Client: How does a small helical binder grip a surface where charged and polar side chains, which are costly to bury, mingle with hydrophobic ones? My target is a (2Fe-2S)-binding protein from Neisseriales.

Target sequence: MPQVAFFDEAGEPITTLDAVAGGKLIDLAQFHGLPLHWRCGQGTCGTCRIKVSIAGAPALPVGRLERNVLLREKLIDTAAAVSDKWPADGVRWRLACHVVVIDADLSVTLPSAP

Starting minibinder, 65 residues: SMIDKTIRFVERKIRELSGEGRKILEFLKESLIDAKRMGVSEREAERYMEMVMEVLREIRRAQQQ

Structure prediction before any mutation:
């Protein structure tokens, strides 16, 4: 089972959870009562912004709606917005309501405030 | 509606551009259509128009190089 490690903005670990590949990250966080900001269920408001990194380096498919919200919120630039696959290396802004758990371990940083 | 106005504005600008700038605006058009189908609020639609204007400014700057 892939593991998802959650951290606060200071980099302190909150918890590490086993997840089912194919499940939504927002559902995992909400079920376990983690401090994830959330407002809409449609993925258009940008409130569920998080930072994600992946163990290993598979390319990440990022959907068009998520990319447009991230661009609108000024979290990514136009080059990232027009690309439907992002390099997995490094830390990326994502929207928890759009992130699907894959068969790889994830590290997630939860912002303390919007 | 503001989202419809934004889509029409982008469609007009697409016809004025070629190359990379046009590709970027075509992405924005498709993204706005997706956002409309998801049911964006009026506030969200206003923010999309602001985003389009910022992207257009970036495209114009790149073309002046």
């Amino acid at each position: 089972m892939p593991q998802v490690a959650f951290f606060d903005e200071a980099g302190e670990p909150i918890t590490t959870l086993d997840a089912v590949a194919g499940g939504k990250l927002i559902d995992l966080a909400q079920f376990h009562g983690l401090p994830l900001h959330w407002r809409c269920g449609q993925g258009t408001c940008g409130t569920c912004r998080i930072k994600v990194s992946i163990a290993g380096a598979p390319a990440l498919p990022v959907g068009r709606l998520e990319r447009n919200v991230l661009l609108r919120e000024k979290l990514i630039d136009t080059a990232a917005a027009v690309s439907d696959k992002w390099p997995a290396d490094g830390v990326r802004w994502r929207l928890a309501c759009h992130v699907v758990v894959i068969d790889a371990d994830l590290s997630v940083t939860l912002p303390s405030a919007p | 509606s503001m989202i419809d106005k934004t889509i029409r504005f982008v469609e007009r600008k697409i016809r004025e551009l070629s190359g990379e700038g046009r590709k970027i605006l075509e992405f924005l058009k498709e993204s706005l259509i997706d956002a409309k189908r998801m049911g964006v609020s009026e506030r969200e639609a206003e923010r999309y128009m602001e985003m389009v204007m910022e992207v257009l400014r970036e495209i114009r700057r790149a073309q002046q190089q």

Consultant: It has to cover the nonpolar patches while leaving polar groups a partner or access to water. All structures and outcomes here are computed, and none is confirmed by experiment.

Client: Take Glu44→Val/Tyr48→Ile, in the binder's third helix. The starting design has no reliable docking position, so the old contacts are unknown.

Consultant: This variant is predicted to bind worse. Its placement is uncertain too, and neither mutation can be blamed alone.

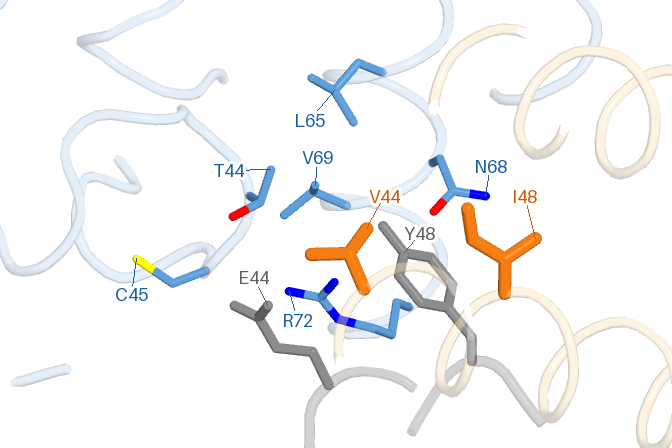
Glu44→Val/Tyr48→Ile near target Cys45, Asn68 and Arg72, with old side chains gray, new ones orange and target residues blue. Only one of the repeated predictions is pictured each time, with dashes for its possible hydrogen bonds; some don't hold up in repeat predictions, and the text doesn't count them.

Client: What about Phe27→Tyr/Arg47→Val, adding a hydroxyl in helix 2 and removing a charge in helix 3?

Consultant: Predicted binding is about unchanged, with no settled placement. The starting design remains the running best.

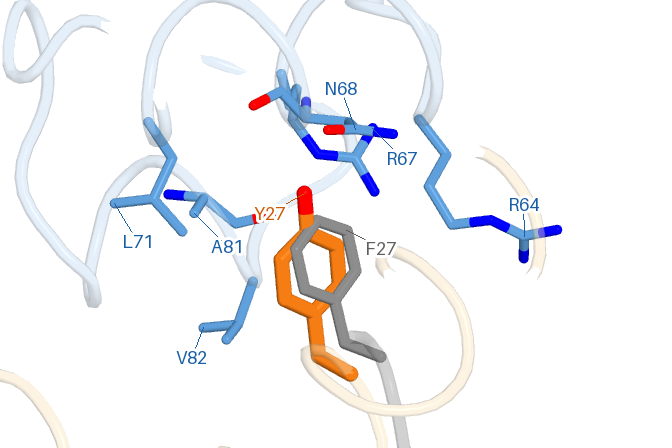
Phe27→Tyr near target Arg64, Arg67, Asn68 and Val82.

Client: And Glu30→Tyr, trading an acid for a ring in helix 2?

Consultant: It is predicted to bind worse, and there are no dependable contacts to explain why.

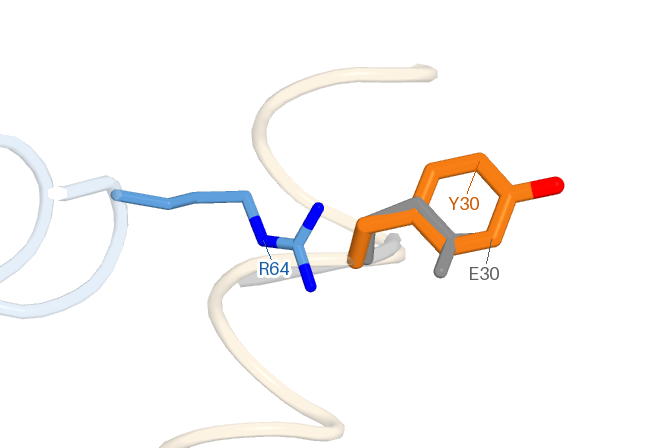
Glu30→Tyr beside target Arg64.

Client: Next door, what does Ser31→Met do?

Consultant: With methionine, the design is predicted to bind worse. Docking stays uncertain, so a lack of room is only a guess.

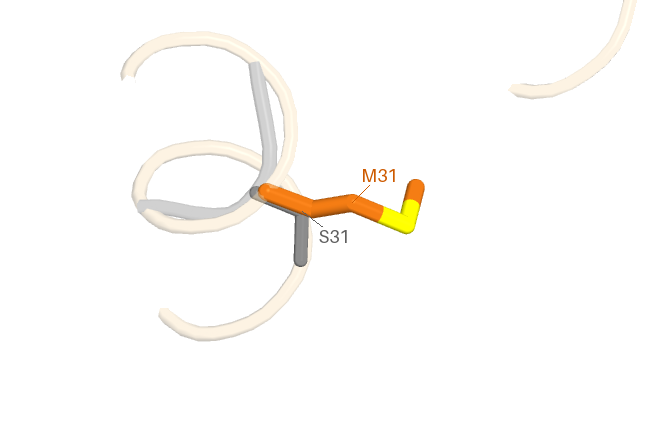
Ser31→Met, with the old binder overlaid on the new pose and no target residue near enough to draw.

Client: Suppose a ring gives way to a positive charge, with Phe27→Lys?

Consultant: Predicted binding gets worse. Lysine may suit an arginine-rich site poorly, though no trustworthy complex shows this.

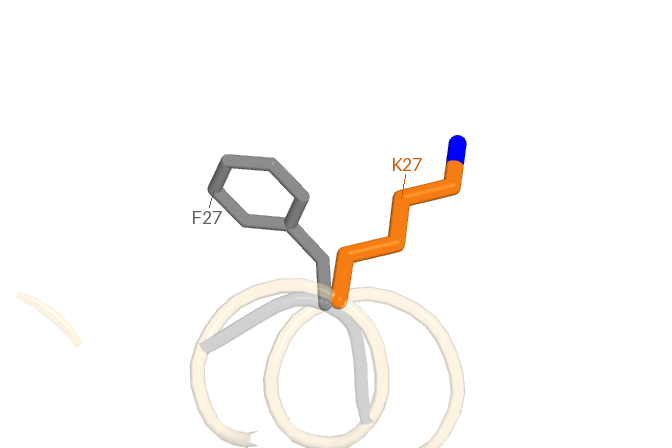
Phe27→Lys, with the old binder overlaid on the new pose and no target residue within drawing range.

Client: How does Ser31→Gly, which removes the side chain, fare?

Consultant: It is predicted to bind better and becomes the running best. The binder now has a credible placement, with Gly31 just grazing target Asn68. Glycine usually destabilizes a helix, but here it may let helix 2 approach the target.

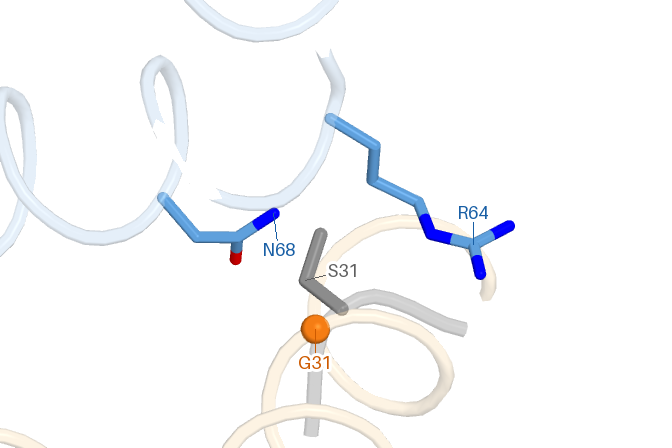
Ser31→Gly near target Arg64 and Asn68.

Client: On that background comes Leu28→Asn/Met38→Glu, both in helix 2. Leu28 brushes target Asn68 and Leu71, while Met38 rests against target Gln42 and Thr44.

Consultant: The pair is predicted to bind better, and both mutations carry forward. Asn28 hydrogen-bonds to target Asn68, and Glu38 makes a backbone hydrogen bond with target Gln42. Binder Asp34 also settles against target Leu65, and binder Tyr48 against target Asn68. Polar partners probably help fix the helix in place, though the credit cannot be divided between them.

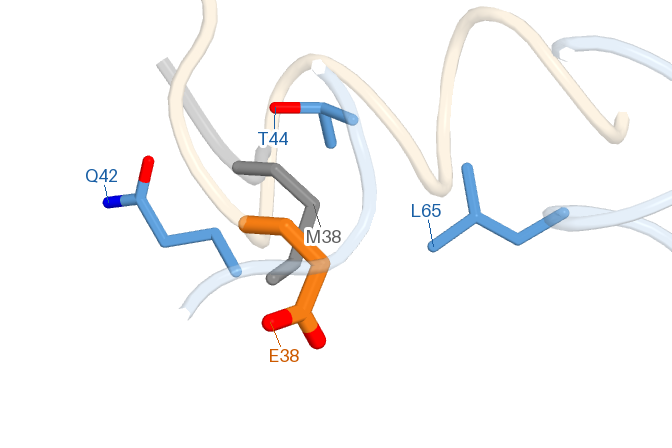
Met38→Glu near target Gln42, Thr44 and Leu65.

Client: Binder Phe27 now lies against target Arg64, Arg67, Asn68, Ala81 and Val82. What happens with Phe27→Glu?

Consultant: That variant is predicted to bind far worse, and loses its defined placement. Despite the nearby arginines, a carboxylate apparently cannot replace a broad ring that covers nonpolar surface.

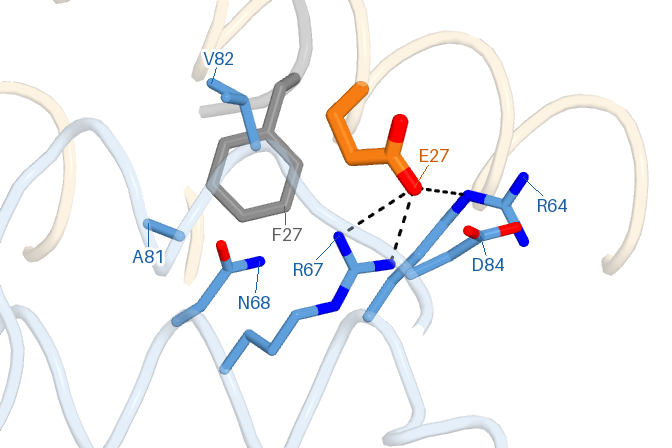
Phe27→Glu among target Arg64, Arg67, Asn68, Ala81 and Val82.

Client: And Gly31→Met? The glycine lightly touches target Arg64, Leu65 and Asn68.

Consultant: Predicted binding is far worse, with no convincing dock. Since glycine beats serine and methionine loses to both, space here is probably tight.

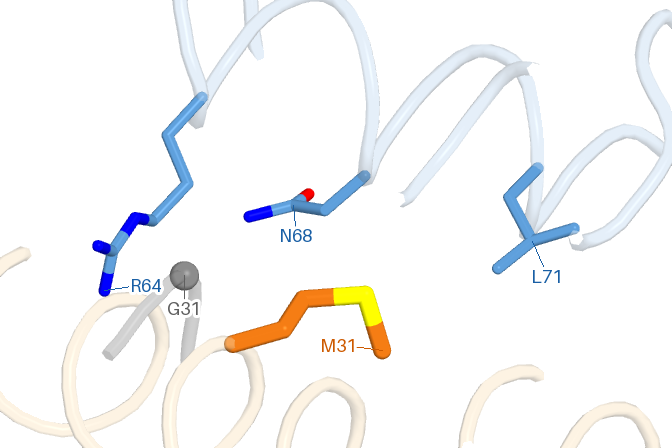
Gly31→Met near target Arg64, Asn68 and Leu71.

Client: Glu38→Asp shortens the residue that makes the backbone hydrogen bond with target Gln42. What follows?

Consultant: The design is predicted to bind much worse, and its position becomes uncertain. The charge is the same, so reach may matter, or aspartate's weaker preference for helices.

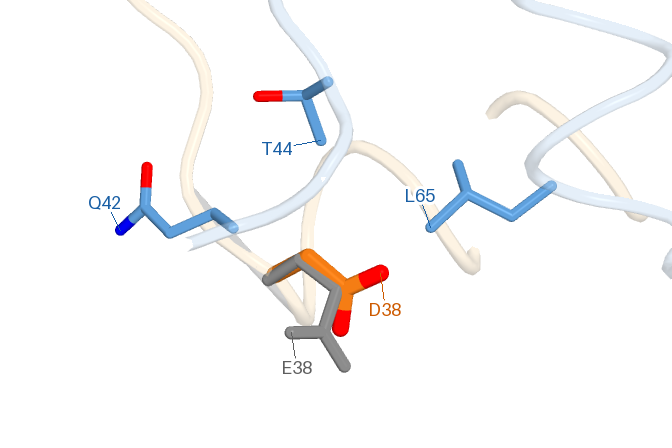
Glu38→Asp, overlaid on the earlier pose, near target Gln42, Thr44 and Leu65.

Client: In helix 3, Glu44 sits against target Cys45. What of Glu44→Leu?

Consultant: Far worse binding is predicted, without a reliable complex. This spot may prefer a polar side chain, although the cysteine contact alone does not explain that.

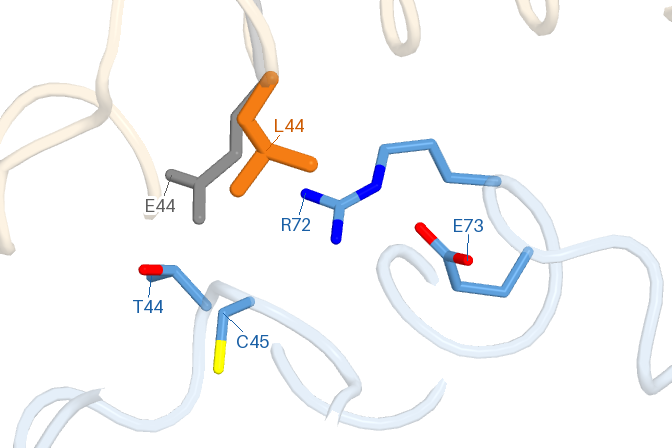
Glu44→Leu, overlaid on the earlier pose, near target Thr44, Cys45 and Arg72.

Client: Binder Asp34 forms a salt bridge with target Arg64 and touches target Leu65. How about Asp34→Gly?

Consultant: It is predicted to bind far worse and no longer docks clearly. Glycine cannot form that bridge, and may also loosen a helix already containing Gly31.

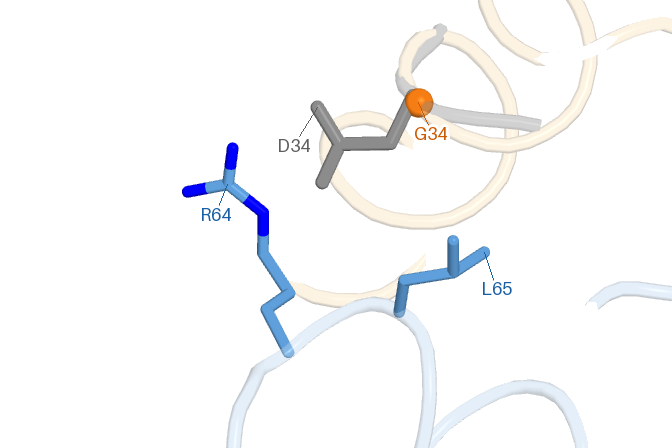
Asp34→Gly, overlaid on the earlier pose, near target Arg64 and Leu65.

Client: Binder Arg47 lies along target Arg72 and forms a salt bridge with target Glu73. What does Arg47→Tyr give?

Consultant: Much worse predicted binding, and an unresolved placement. Losing the charge pair is a plausible cause. The earlier variant containing Val47 shows no net cost, but its parent has no established bridge to lose.

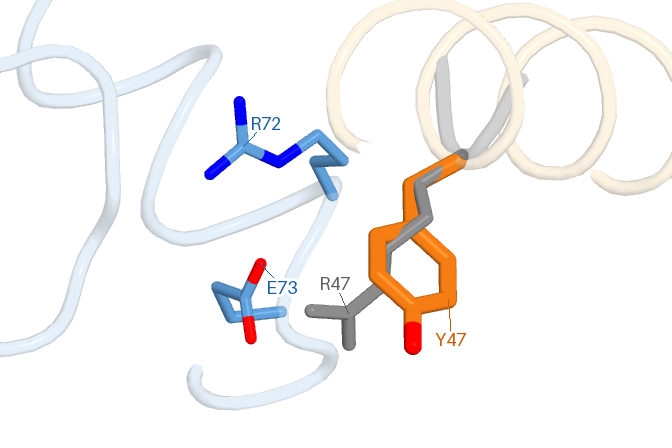
Arg47→Tyr, overlaid on the earlier pose, near target Arg72 and Glu73.

Client: Back at the aspartate paired with target Arg64, what about Asp34→Tyr?

Consultant: This one is predicted to bind far worse. Tyr34 contacts target Thr44 and Leu65, and binder Tyr48 gains a hydrogen bond to target Arg72, but the salt bridge is gone. Binder Phe27, Glu38 and Val40 also lose their links to target Val82, Gln42 and Thr44, respectively. Together with the glycine result, this suggests that the small acid matters.

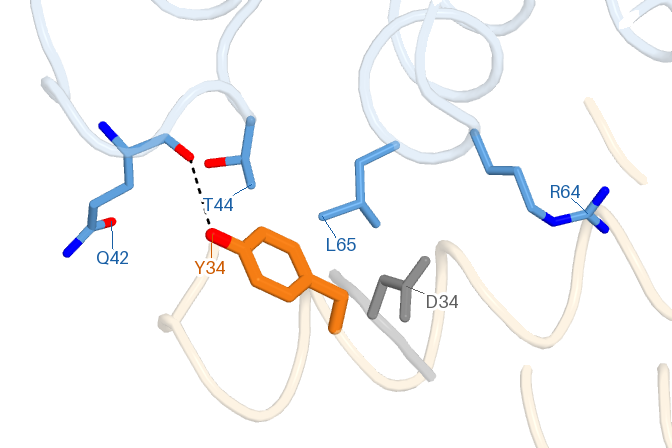
Asp34→Tyr near target Gln42, Thr44, Arg64 and Leu65.

Client: Glu44→Lys reverses the charge beside target Cys45. How does it compare?

Consultant: It is predicted to bind much worse, leaving no contacts to trust. With leucine also losing, the preference may be for an acid specifically, perhaps because the site is rich in positive charge.

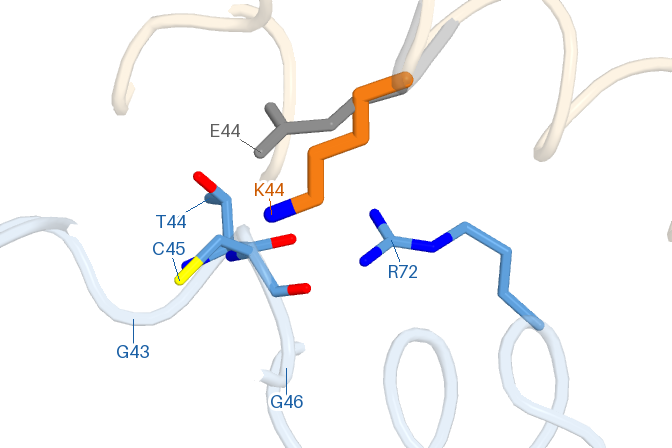
Glu44→Lys, overlaid on the earlier pose, near target Thr44, Cys45 and Arg72.

Client: Binder Tyr48 leans on target Asn68 and Arg72. What if we take Tyr48→Glu?

Consultant: Binding is predicted to be far worse, and the docking becomes doubtful. The ring likely supplies packing that an acid cannot, even beside an arginine.

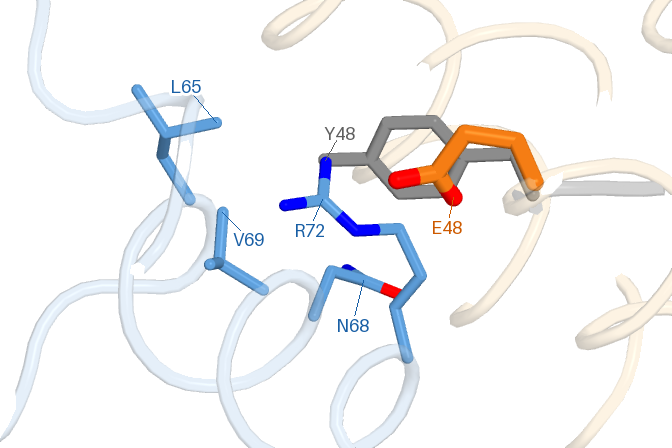
Tyr48→Glu, overlaid on the earlier pose, near target Asn68, Val69 and Arg72.

Client: In the running best, Glu30 rests against target Arg64. What does Glu30→Tyr do here?

Consultant: Here it is predicted to bind better, and it is kept. Tyr30 still contacts target Arg64, binder Glu44 picks up target Thr44, and binder Tyr48 leaves target Asn68. A ring can lie favorably along arginine. The same mutation hurts the starting design, so the benefit probably depends on helix 2 already being seated.

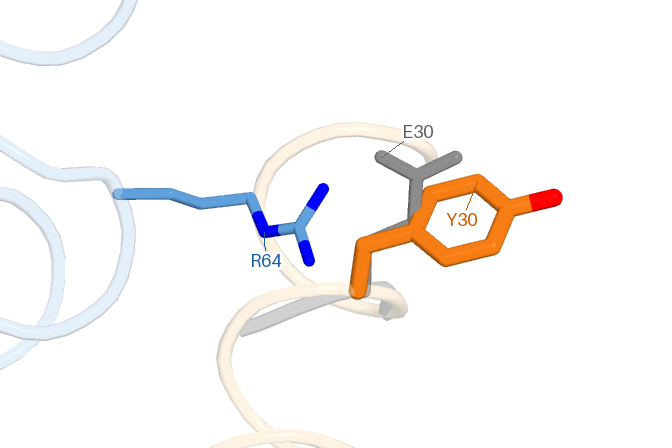
Glu30→Tyr beside target Arg64.

Client: That leaves binder Tyr48 against target Arg72. What about removing its hydroxyl, with Tyr48→Phe?

Consultant: The variant is predicted to bind better and becomes the running best. Phe48 nestles against target Asn68, Val69 and Arg72. Binder Glu38 now reaches target Leu65, binder Gly39 makes a backbone hydrogen bond with target Thr44, and binder Glu54 forms a salt bridge with target Lys74, while binder Glu44 lets go of target Thr44. Without the hydroxyl, the ring may fit this partly nonpolar patch more closely.

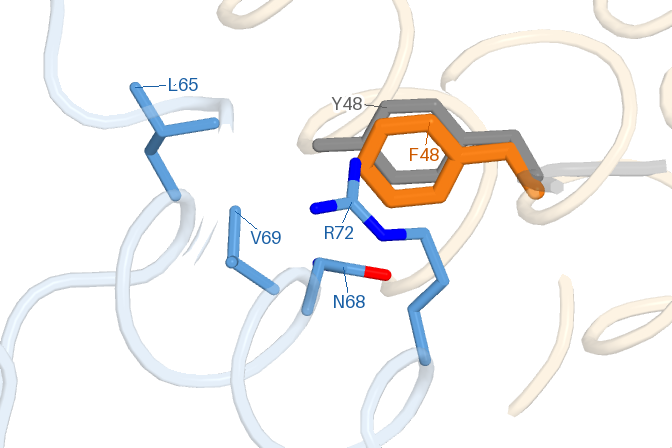
Tyr48→Phe near target Leu65, Asn68, Val69 and Arg72.

Client: Which design is best overall?

Consultant: The one carrying Leu28→Asn/Glu30→Tyr/Ser31→Gly/Met38→Glu/Tyr48→Phe. It is predicted to bind far better than the start, with a confidently modelled interface.

Final sequence: SMIDKTIRFVERKIRELSGEGRKILEFNKYGLIDAKREGVSEREAERFMEMVMEVLREIRRAQQQ

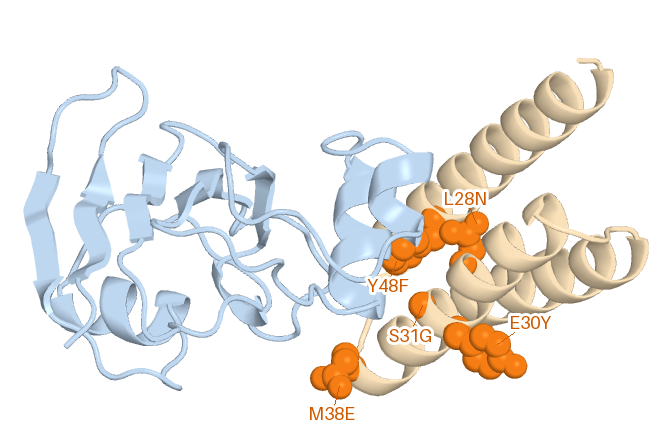
The final complex, with the target pale blue, the binder pale orange and side chains that differ from the start as orange spheres.

Client: So what does this target want from a binder?

Consultant: On binder helix 2, the predictions favor a ring at 27 against target Arg64, Arg67 and Val82, glycine at 31, and aspartate at 34 to pair with target Arg64. They favor Asn28 and Glu38, introduced together, as hydrogen-bond partners for target Asn68 and Gln42, and tyrosine at 30 once the helix is seated.

On helix 3, they favor glutamate at 44, arginine at 47 opposite target Glu73, and phenylalanine at 48 against target Val69 and Arg72. Binder Ile24 and Met51 add packing, and Glu54 and Glu58 add polar contacts, though no variant tests them.

They disfavor charges in place of the rings at 27 and 48, bulk at 31, a shorter acid at 38, and giving up the charged side chains at 34, 44 and 47.